The starting design is a nanobody (VHH) of 117 residues that sits across helices and strands of thioredoxin H-type 5 from Andropogoneae. All structures and shifts in binding described here are predictions, not measurements.

Target sequence: MSLTTQVFGPPGYRRWWIYYIVNDTDQLSKALNRHDHLVVFMFSAEWNEPCKAMKKPFRDMARARKMQAVFCLVDIDKLKDAVAQQFQVEALPTFVLYKNGIQKERVVGAKVDDLRAAIDRNI

Starting design: EVQLVESGGGLVQPGRSLTLSCAASGSTISKAQMGWYRQAPGKQRELVAAIGPVLEIYADSVKGRFTISRDNAKNSIYLQMNSLRPEDTALYYCARSELGLRSKIYWGQGTQVTVSS

The predicted pose of the binder on its target:
């Protein structure tokens, strides 16, 4: 089964992969199965202001690196607490970089430059 | 020191089953992220299956045929491999992820699985 995909663009244009939205454990498992790419998770909540502030930078990074990495927005409120614990998400936003089933790095907080650097180290 | 020792590999005919075992020492596995990876000749090592405290993940090529499991009392993980195919032939590695800002992974020595047609 495919991950949920958001497609943006005018009708008749080539579709753009921007980022995936992950709302349940099945979708999370599918994202982790993209082990041939760097997978960048943004653990977030709709009510969290730093997360809202990071959405545009996250989207811009996803667009710029669509051939090298898969970007996933994860709503922590839609997942069980045990899942957040498994990824050690203790603050929002938290970014977790995965490749080939292995957590490579994490960035805690709305730190745009740190996230960009972490992504570029692992592409 | 974390050590991972794989066993259970062998030569089997297509359609048959094998169970791989990975015994861990040096730390408990009950809350760890563990996995099975494989490397066929001339190919890169690839994820087969991984298990955390809550989530299990599987490569698409093995879903429905392979099952990863954990036995905390024996400090071991297993890979049940059913309906084996020649393309499953590879050296299979057990792995443990050590989480952090930049994670580290520990590997076992590997156990060979050969599926001859």
């Amino acid at each position: 089964m495919s991950l949920t995909t958001q497609v943006f663009g005018p009708p008749g244009y080539r579709r753009w992969w921007i980022y995936y939205i992950v709302n349940d454990t099945d979708q999370l498992s599918k994202a982790l199965n993209r082990h041939d790419h760097l997978v960048v998770f943004m653990f977030s909540a709709e009510w969290n202001e730093p997360c809202k502030a990071m959405k545009k930078p996250f989207r811009d990074m996803a667009r710029a690196r669509k051939m090298q990495a898969v970007f996933c927005l994860v709503d922590i409120d839609k997942l069980k607490d045990a899942v957040a614990q498994q990824f050690q998400v203790e603050a929002l936003p938290t970014f977790v970089l995965y490749k080939n089933g292995i957590q490579k790095e994490r960035v805690v907080g709305a730190k745009v430059d740190d996230l960009r650097a972490a992504i570029d180290r692992n592409i | 020191e974390v050590q991972l020792v794989e066993s259970g590999g062998g030569l089997v005919q297509p359609g048959r089953s094998l169970t791989l075992s990975c015994a861990a020492s040096g730390s408990t596995i009950s809350k760890a992220q563990m996995g099975w990876y494989r490397q066929a000749p001339g190919k890169q090592r690839e994820l087969v299956a991984a298990i955390g405290p809550v989530l299990e993940i599987y490569a698409d090529s093995v879903k429905g045929r392979f099952t990863i499991s954990r036995d905390n009392a024996k400090n071991s993980i297993y890979l049940q491999m059913n309906s084996l195919r020649p393309e499953d032939t590879a050296l299979y590695y057990c792995a443990r992820s050590e989480l952090g800002l930049r994670s580290k992974i520990y590997w076992g020595q590997g156990t060979q699985v050969t599926v001859s047609s």

Residues are numbered sequentially along each chain, not by an antibody scheme, and target residues are always labelled as such. In CDR2, Pro53, Val54, Leu55 and Ile57 lie against the helices bearing target Leu28, Leu32 and Gln86. CDR3 follows a strand, with Leu101 and Ser103 pairing backbone to backbone with target Arg106 and Lys104, and Arg102 forming a salt bridge to target Glu105. Gln33 of CDR1 hydrogen-bonds to target Gln86 and Tyr98, while framework residues Tyr37, Arg45 and Leu47 meet the loop at target Asn100. Each mutant is built from and compared with the best design so far, called the template.

## Mutant 1

Leu99Trp+Gly100Ala+Ile105Arg is expected to hurt binding. In the template's CDR3, Leu99 rests against target Gln88 and Gln103, the Gly100 backbone bonds to target Gln103, and Ile105 covers target Ile102. The mutant cannot be placed reliably. Added bulk or a charge beside a nonpolar patch could be responsible, but the changes cannot be separated.

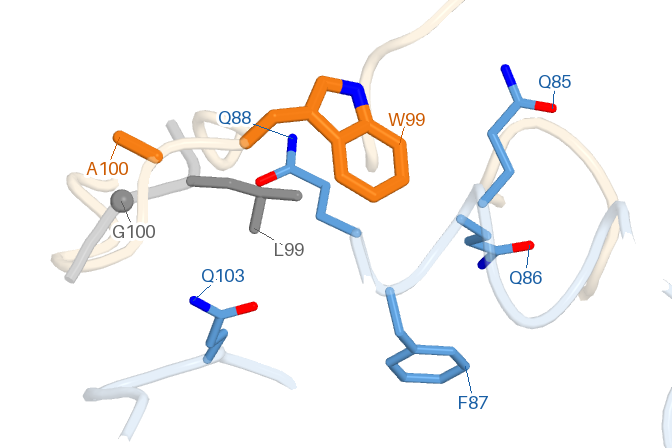
Leu99Trp and Gly100Ala are laid onto the template's pose near target Gln86, Gln88 and Gln103, with old side chains gray, new ones orange and target residues blue. Only one of the repeated predictions is pictured each time, with dashes for its possible hydrogen bonds; the text counts only contacts that most of the models share.

## Mutant 2

With Leu99Gly alone, the nanobody is less likely to bind, by the model. Glycine removes the side chain that lies against target Gln88 and Gln103, and no dependable complex emerges. Lost packing and a more flexible CDR3 are both plausible causes.

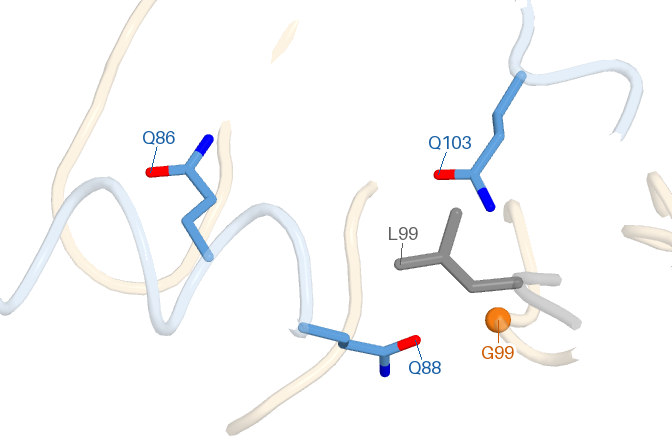
Leu99Gly is shown with target Gln86, Gln88 and Gln103.

## Mutant 3

Leu101Gln is predicted to be advantageous and enters the template. This CDR3 residue keeps its backbone pairing with target Arg106 but stops packing against it, and the bond from Gly100 to target Gln103 disappears. These losses do not explain the gain, although a polar amide may suit the surroundings of an arginine better than leucine does.

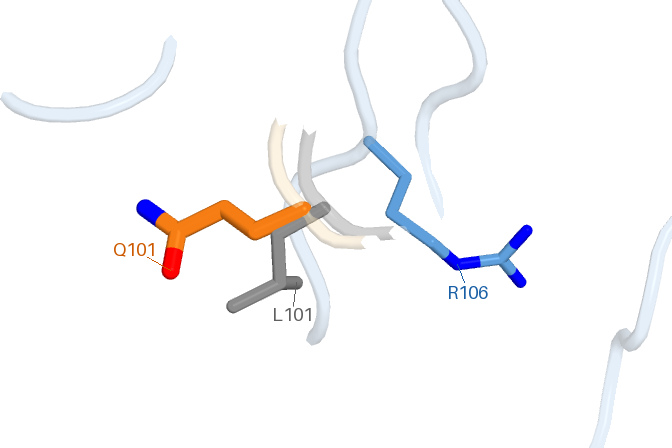
Leu101Gln is shown beside target Arg106.

## Mutant 4

Leu55Asn+Ala59His, in CDR2, is predicted to be severely damaging. In the template, Leu55 touches target Leu28 and bonds through its backbone to target Gln86, while Ala59 only grazes target Asn33 and His35. The mutant has no trustworthy placement. Asparagine probably matches the nonpolar helix surface poorly, though the larger histidine may also contribute.

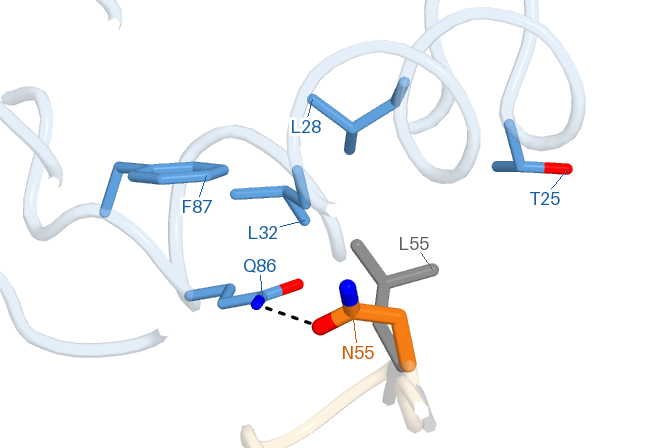
Leu55Asn appears among target Thr25, Leu28, Leu32 and Gln86.

## Mutant 5

Ile57Val+Ser103Thr is expected to help, and both changes are carried forward. In CDR2, Ile57 touches target Leu32, whereas the smaller valine also meets target Asn33 and His35, perhaps because the loop settles closer. In CDR3, threonine preserves serine's hydrogen bonds to the backbone of target Gln103 and Lys104. This comparison alone cannot divide the credit.

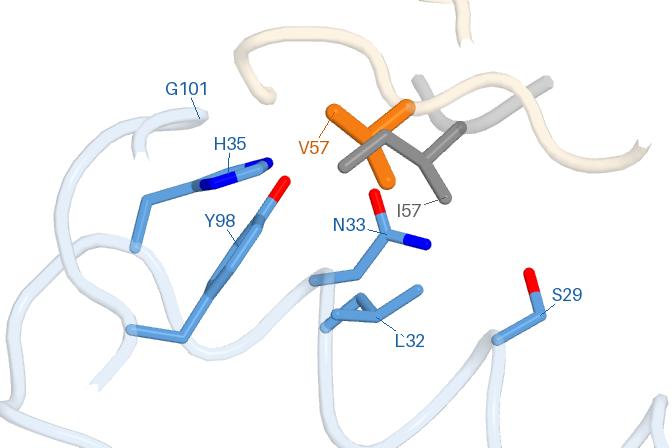
Ile57Val is drawn with target Leu32, Asn33 and His35.

## Mutant 6

By the model, Met34Val+Leu99Gly+Ile105Val is much less likely to bind. Met34 in CDR1 has no consistent target contact, while the other changes trim side chains that meet target Gln88, Gln103 and Ile102. The complex becomes uncertain. Leu99Gly is already unfavorable alone in an earlier template, but the share of each change here is unknown.

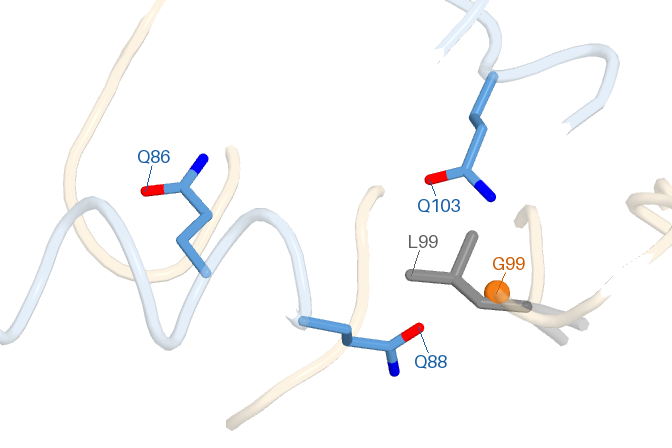
The Leu99Gly change is seen near target Gln86, Gln88 and Gln103.

## Mutant 7

The reversion Thr103Ser is expected to hurt. Serine keeps both hydrogen bonds and adds packing against target Lys104, and Tyr37 gains packing against target Asn100. However, Gln33 loses its bond to target Gln86, Leu55 leaves target Leu32, and Val57 leaves target His35. In this template, threonine's methyl group may help seat the wider interface.

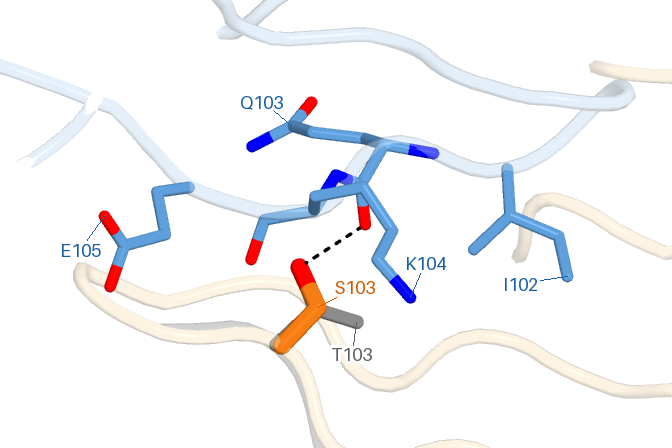
Thr103Ser is shown along target Ile102, Gln103, Lys104 and Glu105.

## Mutant 8

Ser97Val is predicted to be strongly damaging. Ser97 in CDR3 makes no lasting contact with the target, and the mutant cannot be positioned with confidence, so the contacts offer no explanation. An indirect effect on loop shape in this template is possible.

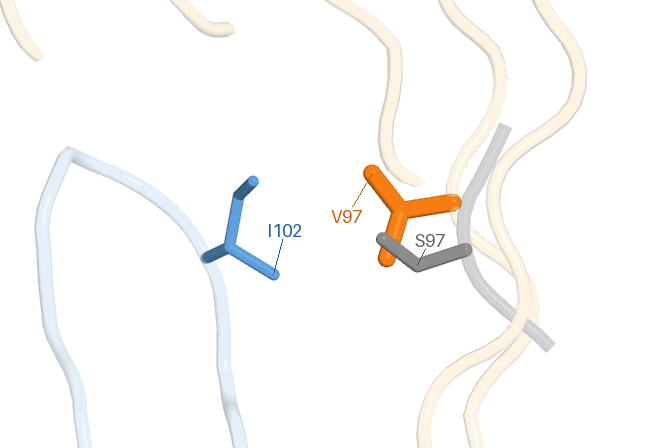
Ser97Val is drawn with target Ile102.

## Mutant 9

Pro53Tyr+Val54Leu+Arg102Asp is expected to hurt greatly. In the template, Pro53 and Val54 fit against target Gln86 and Ala82, and Arg102 pairs with target Glu105. No convincing arrangement is found for the mutant. Larger CDR2 side chains may crowd the helix, and aspartate may be repelled by the glutamate.

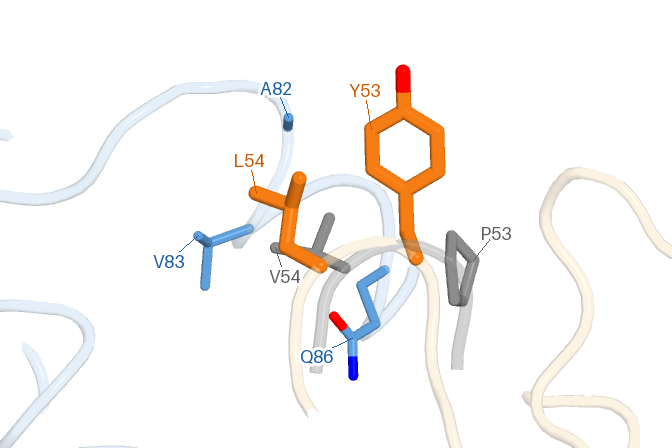
Val54Leu and Pro53Tyr appear beside target Ala82, Val83 and Gln86.

## Mutant 10

Gly52His leaves the design less likely to bind, by the model. Where glycine in CDR2 scarcely reaches target Gln86, histidine lies against it and hydrogen-bonds to target Tyr98, while Val54 gains contact with target Val83. Yet Gln33, Leu55 and Val57 lose their respective contacts with target Gln86, Leu32 and His35. The local gain appears to cost fit elsewhere.

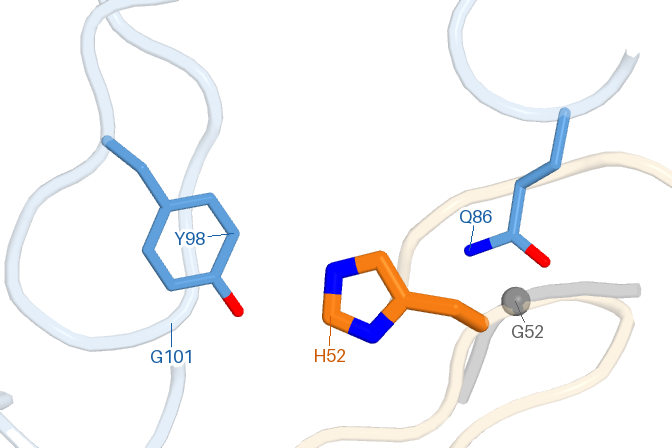
Gly52His is shown with target Gln86, Tyr98 and Gly101.

## Mutant 11

Gln101Trp+Arg102Glu is predicted to be highly damaging. The template uses these CDR3 positions for backbone pairing with target Arg106 and the salt bridge to target Glu105. The mutant's placement is unresolved. Glutamate facing glutamate is a plausible penalty, as is a bulky ring beside the paired strand.

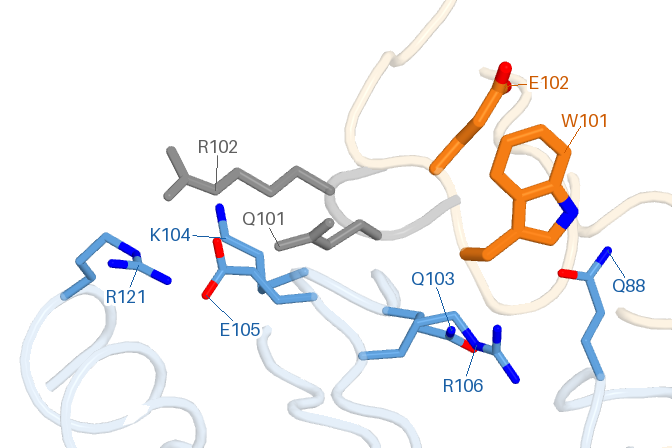
Arg102Glu and Gln101Trp are laid onto the template's pose near target Glu105, Arg106 and Arg121.

## Mutant 12

Ala50Ser+Arg102Glu+Thr103Glu is far less likely to bind, by the model. Ala50 in CDR2 normally touches target Gly101, and Thr103 bonds to the backbone of target Gln103 and Lys104. No reliable complex results. Replacing the Arg102 salt bridge with two acidic residues near target Glu105 may be costly, though no single change is isolated.

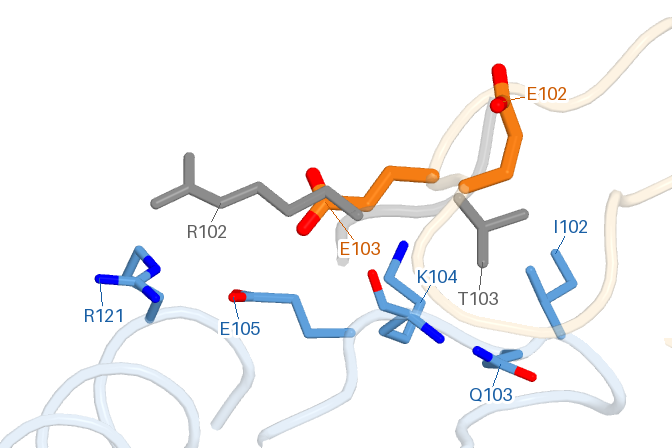
Thr103Glu and Arg102Glu are drawn with target Gln103, Lys104, Glu105 and Arg121.

## Mutant 13

Gly52His+Ser97Val+Thr103Ser is predicted to be advantageous and becomes the template, although each change alone is unfavorable. His52 engages target Gln86 and Tyr98, Val97 now reaches target Ile102, and Ser103 keeps its strand bonds while leaning on target Lys104. Val54 gains target Val83, whereas Leu55 loses its backbone bond to target Gln86 and Val57 leaves target His35.

Gln33 retains the bond to target Gln86 that it loses with either His52 or Ser103 alone, and adds another to target Gln103. This suggests that the three side chains together allow a fit that none supports separately.

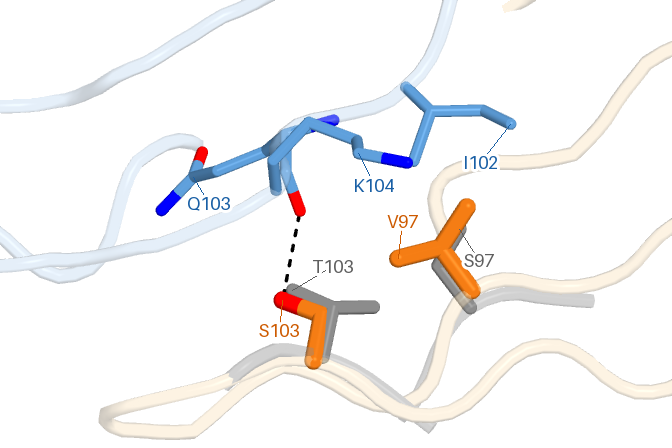
Thr103Ser and Ser97Val are shown with target Ile102, Gln103 and Lys104.

## Mutant 14

Leu99His is expected to hurt badly. Histidine still touches target Gln103 but no longer target Gln88. Gln33 trades its bonds to target Gln86 and Gln103 for one to target Gly101, and His52 loses its bond to target Tyr98. Leucine's shape may therefore support the neighboring polar network.

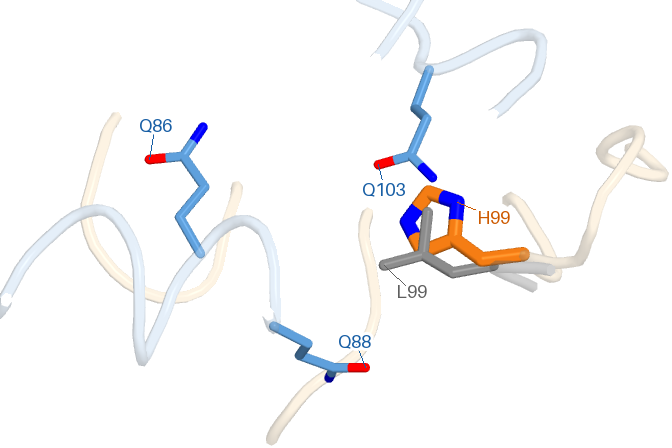
Leu99His appears among target Gln86, Gln88 and Gln103.

## Mutant 15

With Glu56Met+Val57Phe+Arg102Tyr, binding is much less likely, by the model. Position 56 stays marginal near target Ser29, Phe57 extends to target Gly101, and Tyr102 touches target Glu105 without a salt bridge. Gln33 loses its bonds to target Gln86 and Gln103, and His52 its bond to target Tyr98. The larger rings may displace the binder, but the cause cannot be assigned.

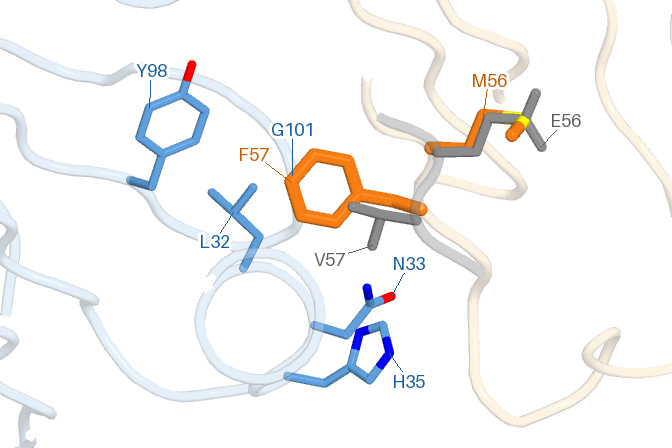
Val57Phe and Glu56Met are drawn with target Leu32, Asn33, His35 and Gly101.

## Mutant 16

Val54Trp+Gly100Tyr is predicted to be very damaging. In the template, Val54 sits against target Val83 with its backbone bonded to target Gln86, and Gly100 just brushes target Arg106. The mutant finds no credible seat, perhaps because one or both loops lack room for a large aromatic group.

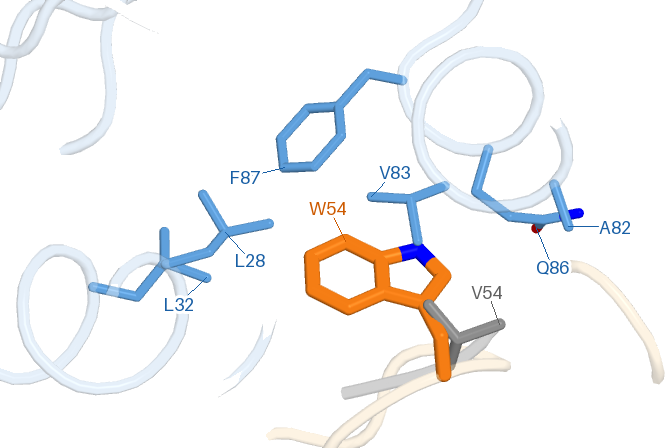
Val54Trp is shown among target Leu28, Ala82, Val83 and Gln86.

## Mutant 17

Leu99Gln is expected to hurt. Glutamine hydrogen-bonds to target Gln103 and the backbone of target Gln86, but gives up contact with target Gln88. Despite added contacts at Tyr37 and Leu55, Gln33 loses its own bond to target Gln86, and Ser103 its packing against target Lys104. The new amide may compete with Gln33 more than it reinforces the interface.

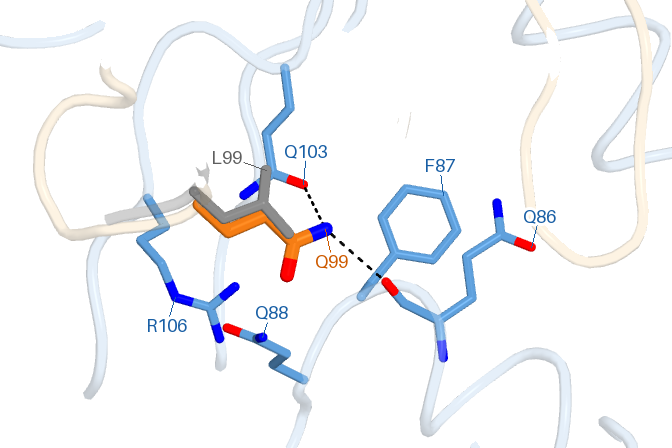
Leu99Gln is seen with target Gln86, Gln88 and Gln103.

## Mutant 18

Arg102Ile is predicted to be tolerated, with no clear gain, so the template keeps arginine. Isoleucine still lies against target Glu105. The salt bridge goes, but so does the close approach to the like charge of target Arg121, and these effects may roughly cancel.

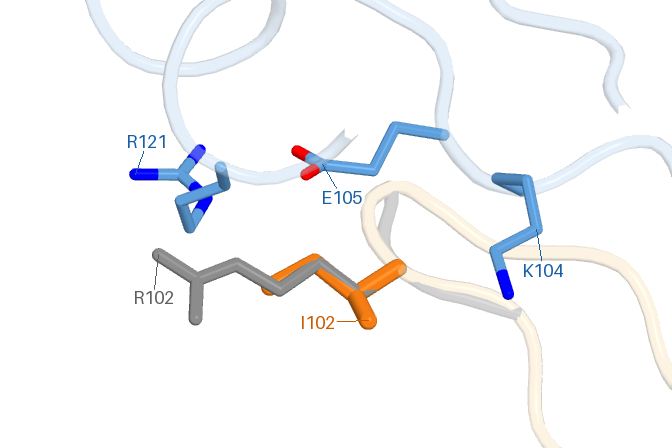
Arg102Ile appears beside target Lys104, Glu105 and Arg121.

## Mutant 19

Ser103Arg is far less likely to bind, by the model. Serine sits close to the target strand, bonding to the backbone of target Gln103 and Lys104. The mutant yields no dependable structure, probably because a long, charged side chain cannot replace a small hydroxyl in that space.

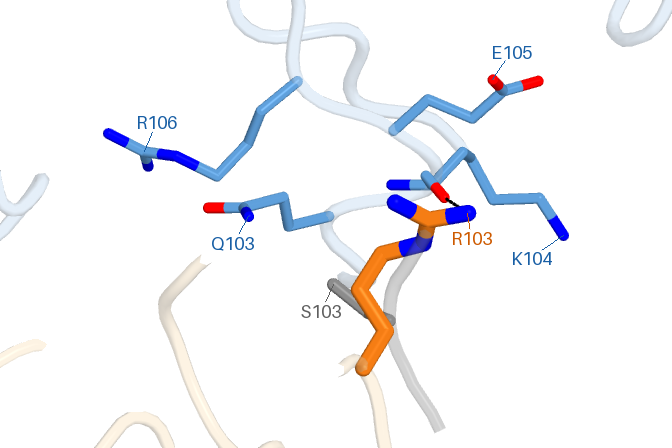
Ser103Arg is shown along target Gln103, Lys104, Glu105 and Arg106.

## What the target favors

The best design is mutant 13, which differs from the start by Gly52His+Ile57Val+Ser97Val+Leu101Gln. By the model it is far more likely to bind than the starting design, with moderate confidence in its interface.

Final design: EVQLVESGGGLVQPGRSLTLSCAASGSTISKAQMGWYRQAPGKQRELVAAIHPVLEVYADSVKGRFTISRDNAKNSIYLQMNSLRPEDTALYYCARVELGQRSKIYWGQGTQVTVSS

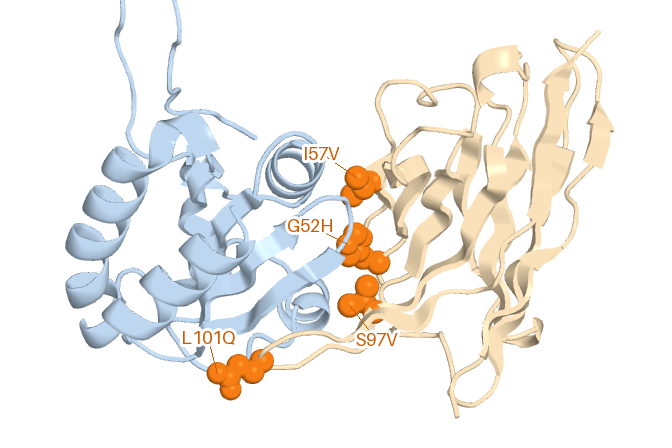
The whole final complex shows the target in pale blue and the binder in pale orange, with side chains that differ from the start as orange spheres.

Against the target helices, the predictions favor modestly sized nonpolar side chains in CDR2: Pro53, Val54, Leu55 and Val57. Beside them, polar Gln33 and His52 supply hydrogen bonds to target Gln86, Gln103 and Tyr98, while Tyr37, Val97 and Ile105 surround the hydrophobic target Ile102. His52, Val97 and Ser103 are favored as a set and are best transferred together.

Along the target strand, the predictions favor backbone pairing through positions 101 and 103, with glutamine over leucine at 101 and a small hydroxyl side chain at 103, either serine or threonine according to context. At position 99, leucine spans target Gln88 and Gln103 and is preferred to glycine, histidine or glutamine. Position 102 accepts arginine or isoleucine, so its salt bridge appears dispensable.

The predictions argue against arginine at 103. They also disfavor acidic residues near target Glu105 and large aromatic replacements in either loop, although that evidence comes only from combined changes. A new contact is not expected to help by itself, particularly when it costs the hydrogen bond between the binder's Gln33 and the backbone of target Gln86.